The target is a putative toxin of the PIN family, part of a toxin-antitoxin system from the PVC group of bacteria. The sequence shown may be just one domain of the protein.

Target sequence: MKQLPRIVIDTNVFLSALRSRQGASSKLLSQVGDKRFVTCISAPLIFEYEATAKREQRPKKPAEKDIDDILDYLCAVGEAVKTSYLWRPMAKDPQDEMLVELAVAGGCGRIITFNKRDLPDVGRIGIKLQTPKEFLMEMEK

Starting nanobody (VHH) sequence: QVQLVESGGGLVQAGGSLRLSCAASGFTRPILYMAWYRQAPGKEREWVAAIIVSSGTTKYADSVKGRFTISRDNAKNTVYLQMNSLKPEDTAVYYCYVLSFGSYWGQGTQVTVSA

Folding the sequences together gives this model.
Amino acid sequence: MKQLPRIVIDTNVFLSALRSRQGASSKLLSQVGDKRFVTCISAPLIFEYEATAKREQRPKKPAEKDIDDILDYLCAVGEAVKTSYLWRPMAKDPQDEMLVELAVAGGCGRIITFNKRDLPDVGRIGIKLQTPKEFLMEMEK
Amino acid sequence: QVQLVESGGGLVQAGGSLRLSCAASGFTRPILYMAWYRQAPGKEREWVAAIIVSSGTTKYADSVKGRFTISRDNAKNTVYLQMNSLKPEDTAVYYCYVLSFGSYWGQGTQVTVSA
Repeated sequence: MKQLPRIVIDTNVFLSALRSRQGASSKLLSQVGDKRFVTCISAPLIFEYEATAKREQRPKKPAEKDIDDILDYLCAVGEAVKTSYLWRPMAKDPQDEMLVELAVAGGCGRIITFNKRDLPDVGRIGIKLQTPKEFLMEMEK
Repeated sequence: QVQLVESGGGLVQAGGSLRLSCAASGFTRPILYMAWYRQAPGKEREWVAAIIVSSGTTKYADSVKGRFTISRDNAKNTVYLQMNSLKPEDTAVYYCYVLSFGSYWGQGTQVTVSA
């Protein structure tokens, strides 16, 4: 029996889930907590979700209270991972470093993202980059 | 249009039982979390019990643990609160809460437990 997949969800997928009623990102987010996979989170990642979602300038931006409630939900159903990189990412793309550090520390074989090209080459350390659609299709097997 | 319809409240003697129901309809996005809250006169609304839809995991406030059971009918998007061994302290308006990429509240149903 294979170990359950352990995943990290990139902020761009989280934001896409907030925007889209019927997209793969929304479906993936609704399945966090499902016993078929483990979703890893960290304090820096949750802070990034919050800051980015609340700062986003769109006509149908969710109310800040709704964003808070969704983040509280993710904290309740996700697996919290303590990372040593909490306070001081480098000046270059600290979001990418934060995601990779979380994935390594949490033993996550997958980062779910739309932005595969901008992430470091993580394949050499056994981490697969997948879109929400790719991951969901794999879980349906 | 989102609609939450609560039922099952009423007057009951201490030690008795009631079953609350909340039928959720009109949601176009997945429901993530369903819960019951209650509010006694002059007090803040307090969380009572919840069910995480994706896993079926249930959680309870300490004050109701062992007496109340939350459950869900997946086919109907209906959540229930079975309340046993009721005490006068359980007297409150009980509210259905649903999280579905936004927060939704029912209008409440009165539960009164007489000594």

The site combines helical target residues, including A17, S26, L29, S30, D69, I70, Y73 and V77, with loop residues such as R21, Q22, V32 and G33. All three of the nanobody's binding loops, CDR1 to CDR3, reach it. Numbering is sequential along each chain and follows no antibody scheme.

Every structure and every change in binding described here comes from computation, with nothing measured. Each variant is made from the best design so far, called the incumbent, and compared with it.

What does S55T do in CDR2, where the binder's serine only grazes target G33 and K35?

Result: The edit is expected to hurt badly, and the starting design remains the incumbent. The variant cannot be placed on the target with confidence. Threonine's branch next to the backbone may strain the loop, though such light contacts do not explain so large a loss.

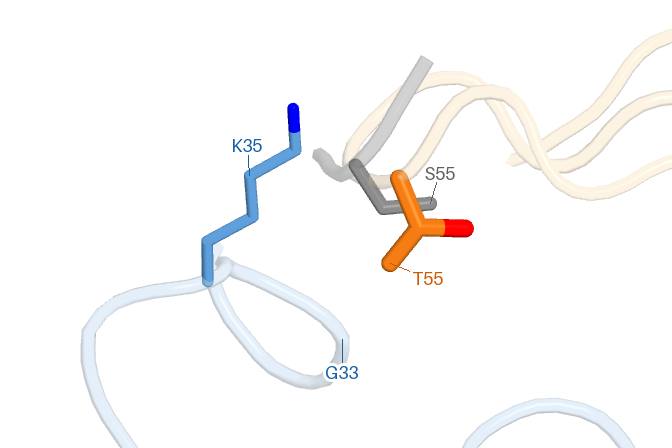
S55T near target G33 and K35, with the old side chain gray, the new one orange and target residues blue. The close-ups each come from a single predicted structure, whose polar contacts are dashed; the discussion ignores those that don't recur across predictions.

What follows from R29G in CDR1? The binder's arginine lies against target R21 and hydrogen-bonds to S26 and to the backbone of A17, L18 and S20.

Result: The modelled interaction gets stronger, and this variant becomes the incumbent. Glycine merely brushes target R21, but binder F101 now rests against that residue and hydrogen-bonds to it through its own backbone. Binder L32 gains target I70, while binder L99 loses target Y73. Removing a long, positive side chain beside another arginine may let the loops settle better, outweighing the lost hydrogen bonds.

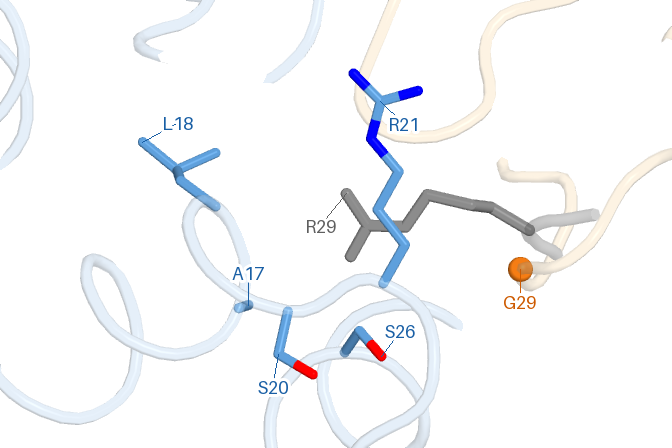
R29G with target A17, L18, S20, R21 and S26.

How does I52R fare, given that this CDR2 isoleucine sits against target V77?

Result: It is far inferior by the score and is dropped. No reliable binding arrangement emerges. A long, charged side chain is probably a poor partner for the nonpolar valine.

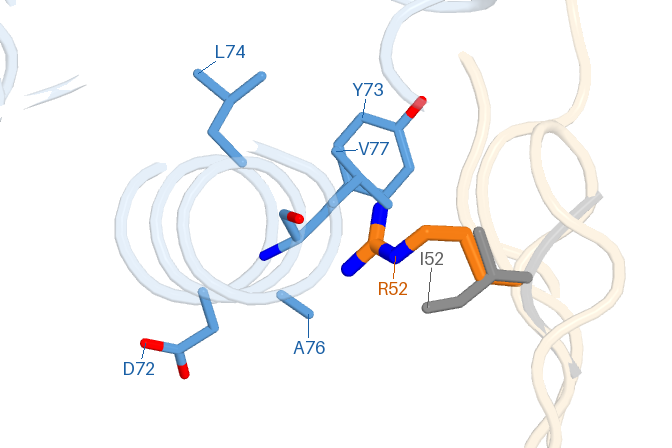
I52R, superimposed on the earlier design's pose, with target D72, Y73, L74, A76 and V77.

What happens with S54Y? This CDR2 serine touches target Q31 and G33 and hydrogen-bonds to the backbone of target V32.

Result: The modelled interface deteriorates sharply, so serine stays. The variant's position on the target is uncertain. Serine's short side chain holds a hydroxyl right beside the target backbone, and a bulky ring probably cannot reproduce that close fit.

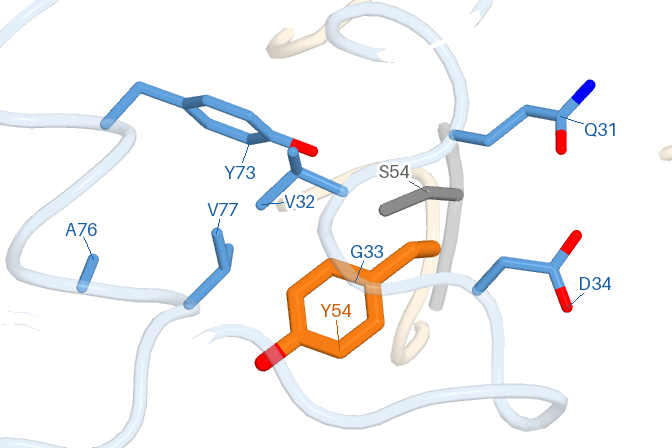
S54Y with target Q31, V32, G33, D34, Y73 and V77.

What is the effect of Y33V in CDR1, where the binder's tyrosine leans on target Y73?

Result: The modelled interface improves, and V33 joins G29 in the incumbent. Valine keeps the contact with target Y73, which binder I52 now reaches too. The smaller side chain plausibly makes room for its neighbour, letting both settle around the target's ring.

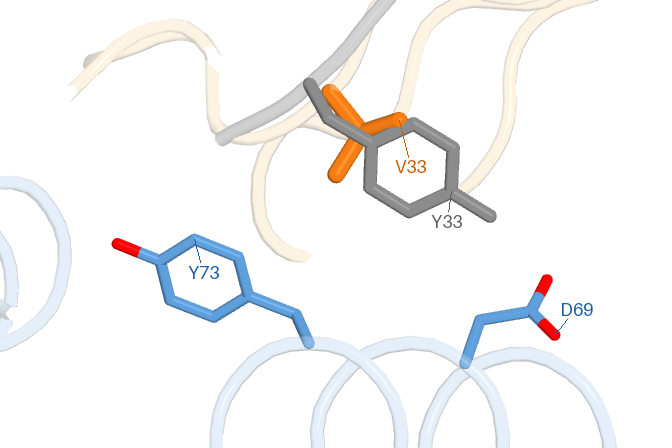
Y33V with target D69 and Y73.

What comes of L32I? This CDR1 leucine nestles against target S30, I70 and Y73.

Result: A large loss in binding is predicted, and the edit is discarded. The model finds no dependable pose. Isoleucine matches leucine in size and nonpolar character but branches closer to the backbone, which suggests that shape matters here.

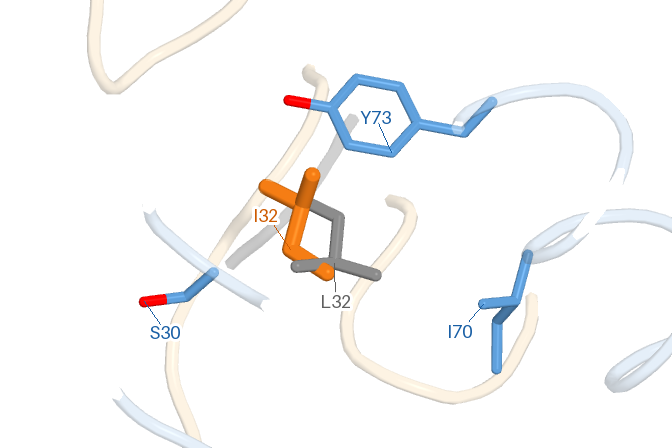
L32I with target S30, I70 and Y73.

How does the complex respond to P30Y, when the CDR1 proline contacts target S26 and S30?

Result: The edit is expected to help, and the incumbent now carries G29, Y30 and V33. Tyrosine retains proline's partners and extends to target Q22 and K27. Its broad ring and polar tip seem suited to this polar stretch of helix and loop.

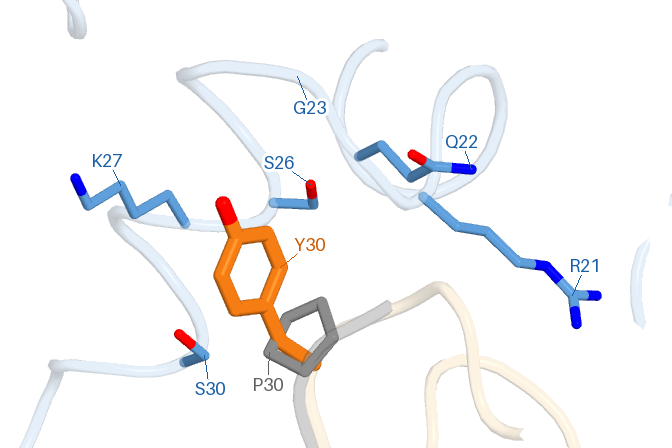
P30Y with target R21, Q22, G23, S26, K27 and S30.

What does F101Y do in CDR3? The binder's phenylalanine lies against target A17, R21, S26 and L29, and its backbone hydrogen-bonds to R21.

Result: The score is about level, so the incumbent keeps phenylalanine. Tyrosine touches the same target residues, adds L18 and hydrogen-bonds to the backbone of S26, but the hydrogen bond to R21 goes. Either ring appears to fill the space, with the polar gain and loss perhaps cancelling.

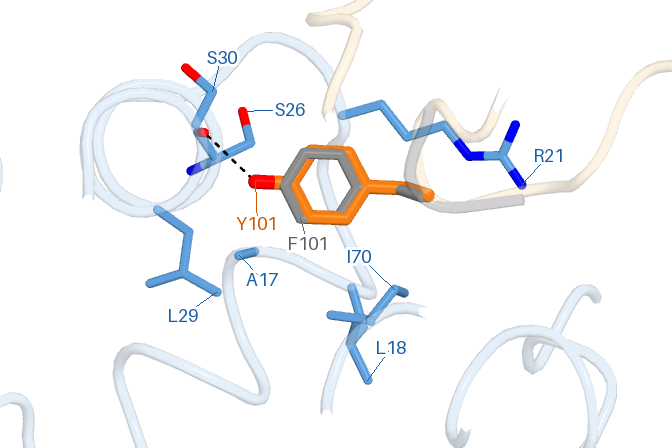
F101Y with target A17, L18, R21, S26 and L29.

Where does S55L lead, with the incumbent's CDR2 serine now resting on target G33?

Result: The modelled interaction gets much weaker, and leucine is not kept. No trustworthy pose is found. As with threonine, added nonpolar bulk may sit poorly beside this target loop.

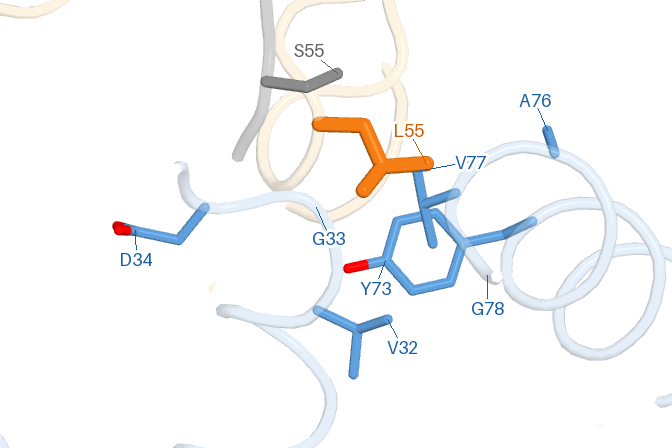
S55L, superimposed on the earlier design's pose, with target V32, G33, D34, Y73 and V77.

What happens with Y30F, which removes the hydroxyl from the CDR1 tyrosine touching target Q22, S26, K27 and S30?

Result: This variant is greatly inferior by the score, so Y30 stays. Phenylalanine keeps target S26 and S30 and gains L29, but leaves Q22 and K27. Elsewhere, binder L32 loses target I70, binder S55 loses target G33, and the hydrogen bond to target D69 passes from binder Y97 to S103. The hydroxyl may keep the ring facing polar neighbours, while a wholly nonpolar ring shifts and unsettles the interface. Tyrosine shows no hydrogen bond to the target here, so that explanation is tentative.

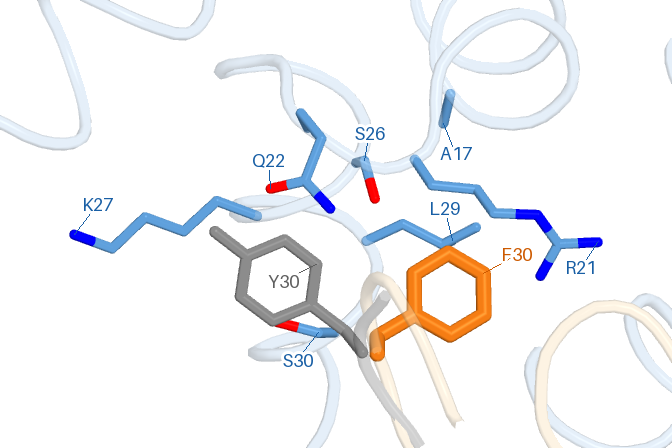
Y30F with target Q22, S26, K27, L29 and S30.

How does S54Q fare in CDR2, where the binder's serine touches target Q31 and hydrogen-bonds to the backbone of V32?

Result: The edit is expected to hurt and is left behind. Glutamine keeps target Q31 and reaches D34, forming a hydrogen bond there, but gives up the bond to V32. Together with the tyrosine variant, this suggests that a short side chain bonded to the target backbone is worth more than a longer reach.

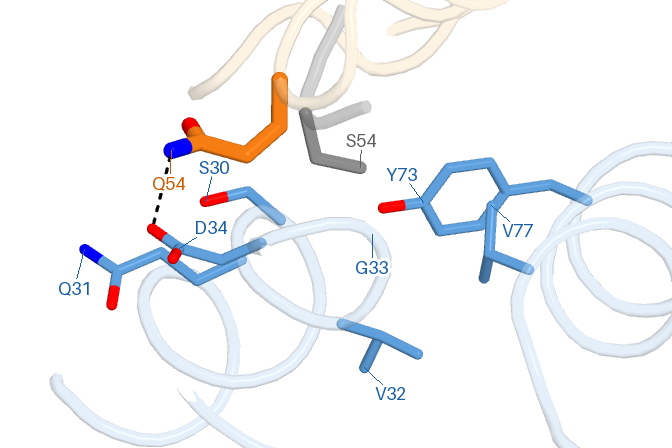
S54Q with target Q31, V32, G33 and D34.

What does L32I do now that the incumbent includes Y30? The binder's leucine still contacts target S30, I70 and Y73.

Result: The modelled interface again deteriorates markedly, and leucine remains. This time there is a pose to inspect, in which isoleucine keeps target S30 and Y73 but misses I70. Binder I52 loses target Y73 and V77, and binder S54 loses its bond to target V32. New hydrogen bonds from binder T28 to target Q22 and binder S103 to target D69, plus contact between binder L99 and target Y73, do not compensate. The altered branching seems to shift the binder and loosen CDR2.

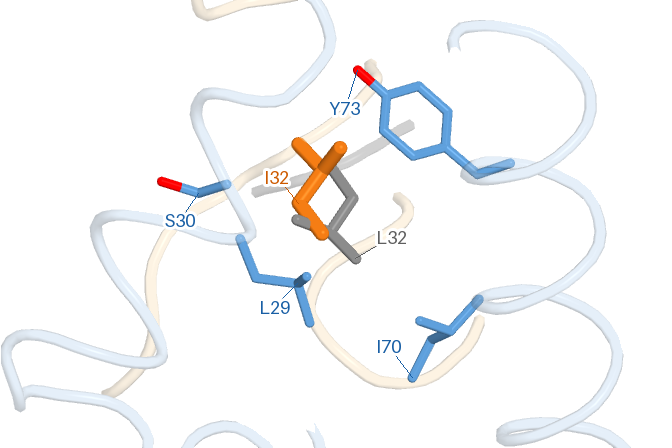
L32I with target L29, S30, I70 and Y73.

What about L32Y, which puts an aromatic ring where the CDR1 leucine meets target S30, I70 and Y73?

Result: Predicted binding falls steeply, and the incumbent stands. The complex cannot be modelled with confidence. Tyrosine is probably too large and rigid for the space leucine occupies between the target helices.

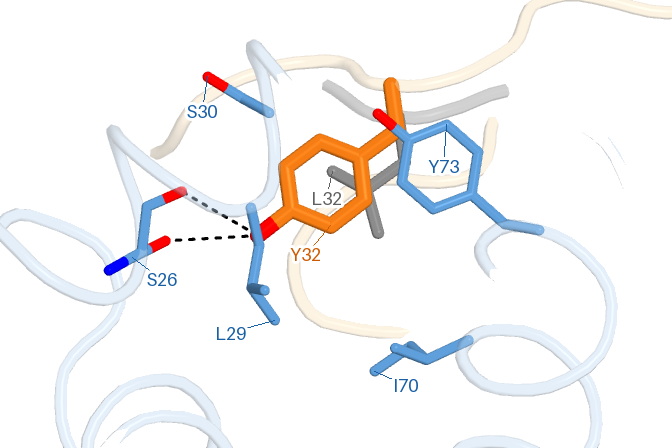
L32Y with target S26, L29, S30, I70 and Y73.

And what of L32V, a smaller side chain in place of the binder leucine that touches target S30, I70 and Y73?

Result: It too is far inferior by the score and is rejected. Its placement on the target is unreliable. Valine branches early, like isoleucine, and is shorter, so it may fall short of target I70. Taken together, the variants here point to a need for leucine's particular reach and shape.

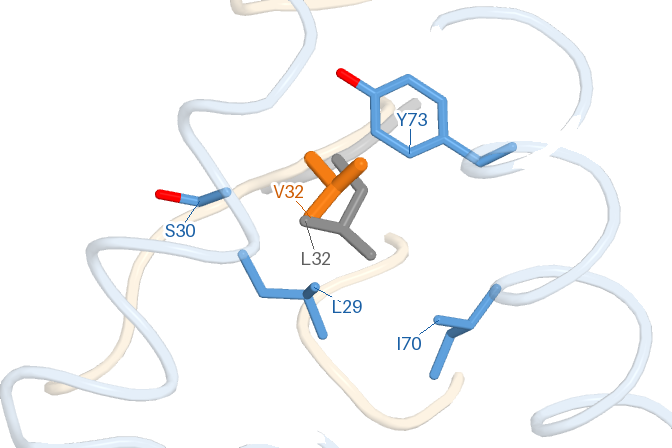
L32V with target L29, S30, I70 and Y73.

What is the effect of S55N on the CDR2 position that rests against target G33?

Result: The modelled interaction is essentially unchanged, and the incumbent retains serine. Asparagine only skims target G33 and V77, while binder T28 comes into firmer contact with target Q22. Serine and asparagine are both polar and adapt well to tight turns, which could explain why they suit this position better than threonine or leucine.

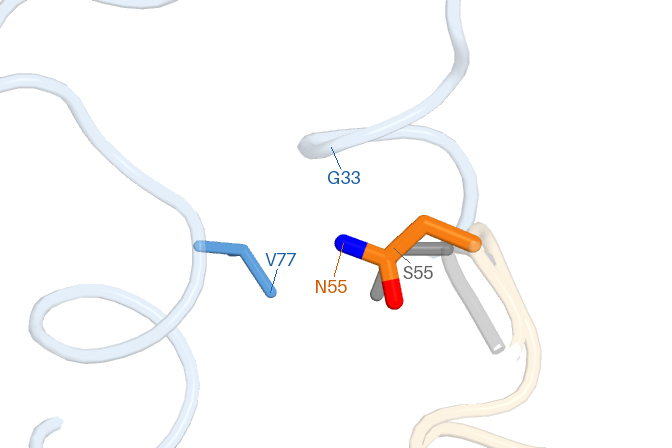
S55N with target G33 and V77.

How does T28S fare in CDR1, where the binder's threonine has only glancing contact with target Q22?

Result: The edit is expected to make little difference and is not adopted. Serine lightly brushes target R21 and Q22. This position seems to lie at the rim, where a methyl group matters little.

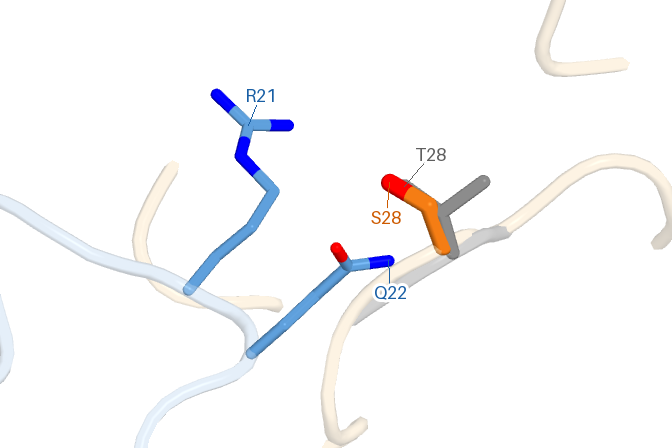
T28S with target R21 and Q22.

What follows from F101S? The CDR3 ring contacts target A17, R21, S26 and L29, and its backbone hydrogen-bonds to R21.

Result: The edit is expected to hurt severely, so phenylalanine stays. No convincing pose results. Since tyrosine is tolerated, the likely cause is the loss of a large ring, leaving a gap that serine cannot fill.

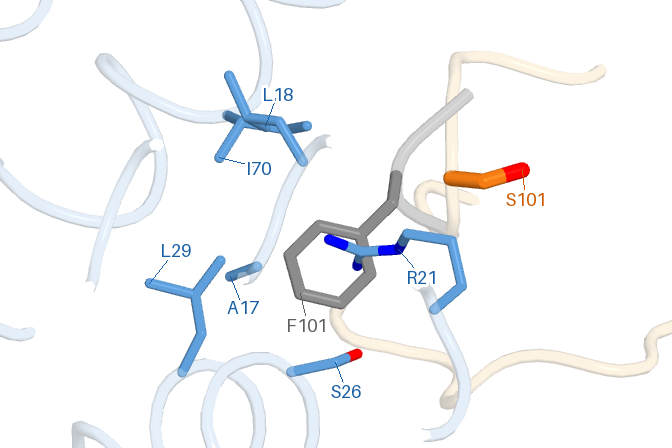
F101S with target A17, L18, R21, S26, L29 and I70.

The best design overall carries R29G, P30Y and Y33V, all in CDR1. It is far superior to the starting nanobody by the score, and its interface is predicted with confidence.

Final sequence: QVQLVESGGGLVQAGGSLRLSCAASGFTGYILVMAWYRQAPGKEREWVAAIIVSSGTTKYADSVKGRFTISRDNAKNTVYLQMNSLKPEDTAVYYCYVLSFGSYWGQGTQVTVSA

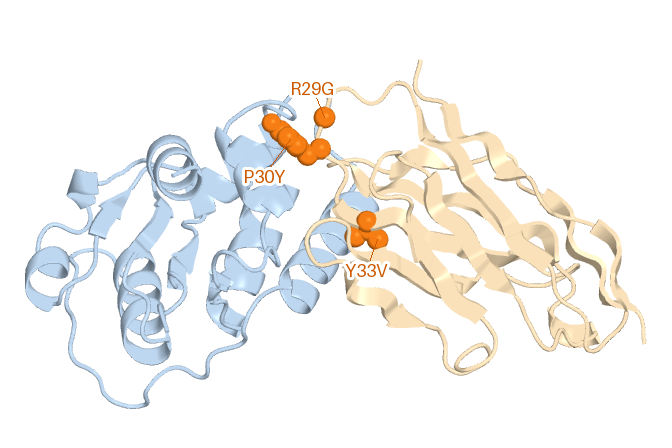
The whole final complex, with the target pale blue, the binder pale orange and side chains that differ from the start as orange spheres.

For this target, the predictions favor a closely fitted nonpolar centre. Binder position 32 needs leucine against target S30, I70 and Y73, while a compact valine at 33 and isoleucine at 52 share target Y73, with the isoleucine also covering V77. Binder position 101 needs an aromatic ring, phenylalanine or tyrosine, against target A17, R21, S26 and L29.

Around that centre, the models prefer glycine to arginine at binder position 29, tyrosine at 30 along target Q22, S26, K27 and S30, serine at 54 for the backbone of target V32, and serine or asparagine at 55. The final model also has binder L99 against target D69 and I70, and hydrogen bonds from binder Y97, S103 and Y104 to target D69, D66 and R21 respectively, though no variant tests those binder positions.

The changes to avoid in the binder, as predicted, are phenylalanine at 30, isoleucine, valine or tyrosine at 32, arginine at 52, long or bulky side chains at 54, threonine or leucine at 55, and trading the ring at 101 for a small polar side chain.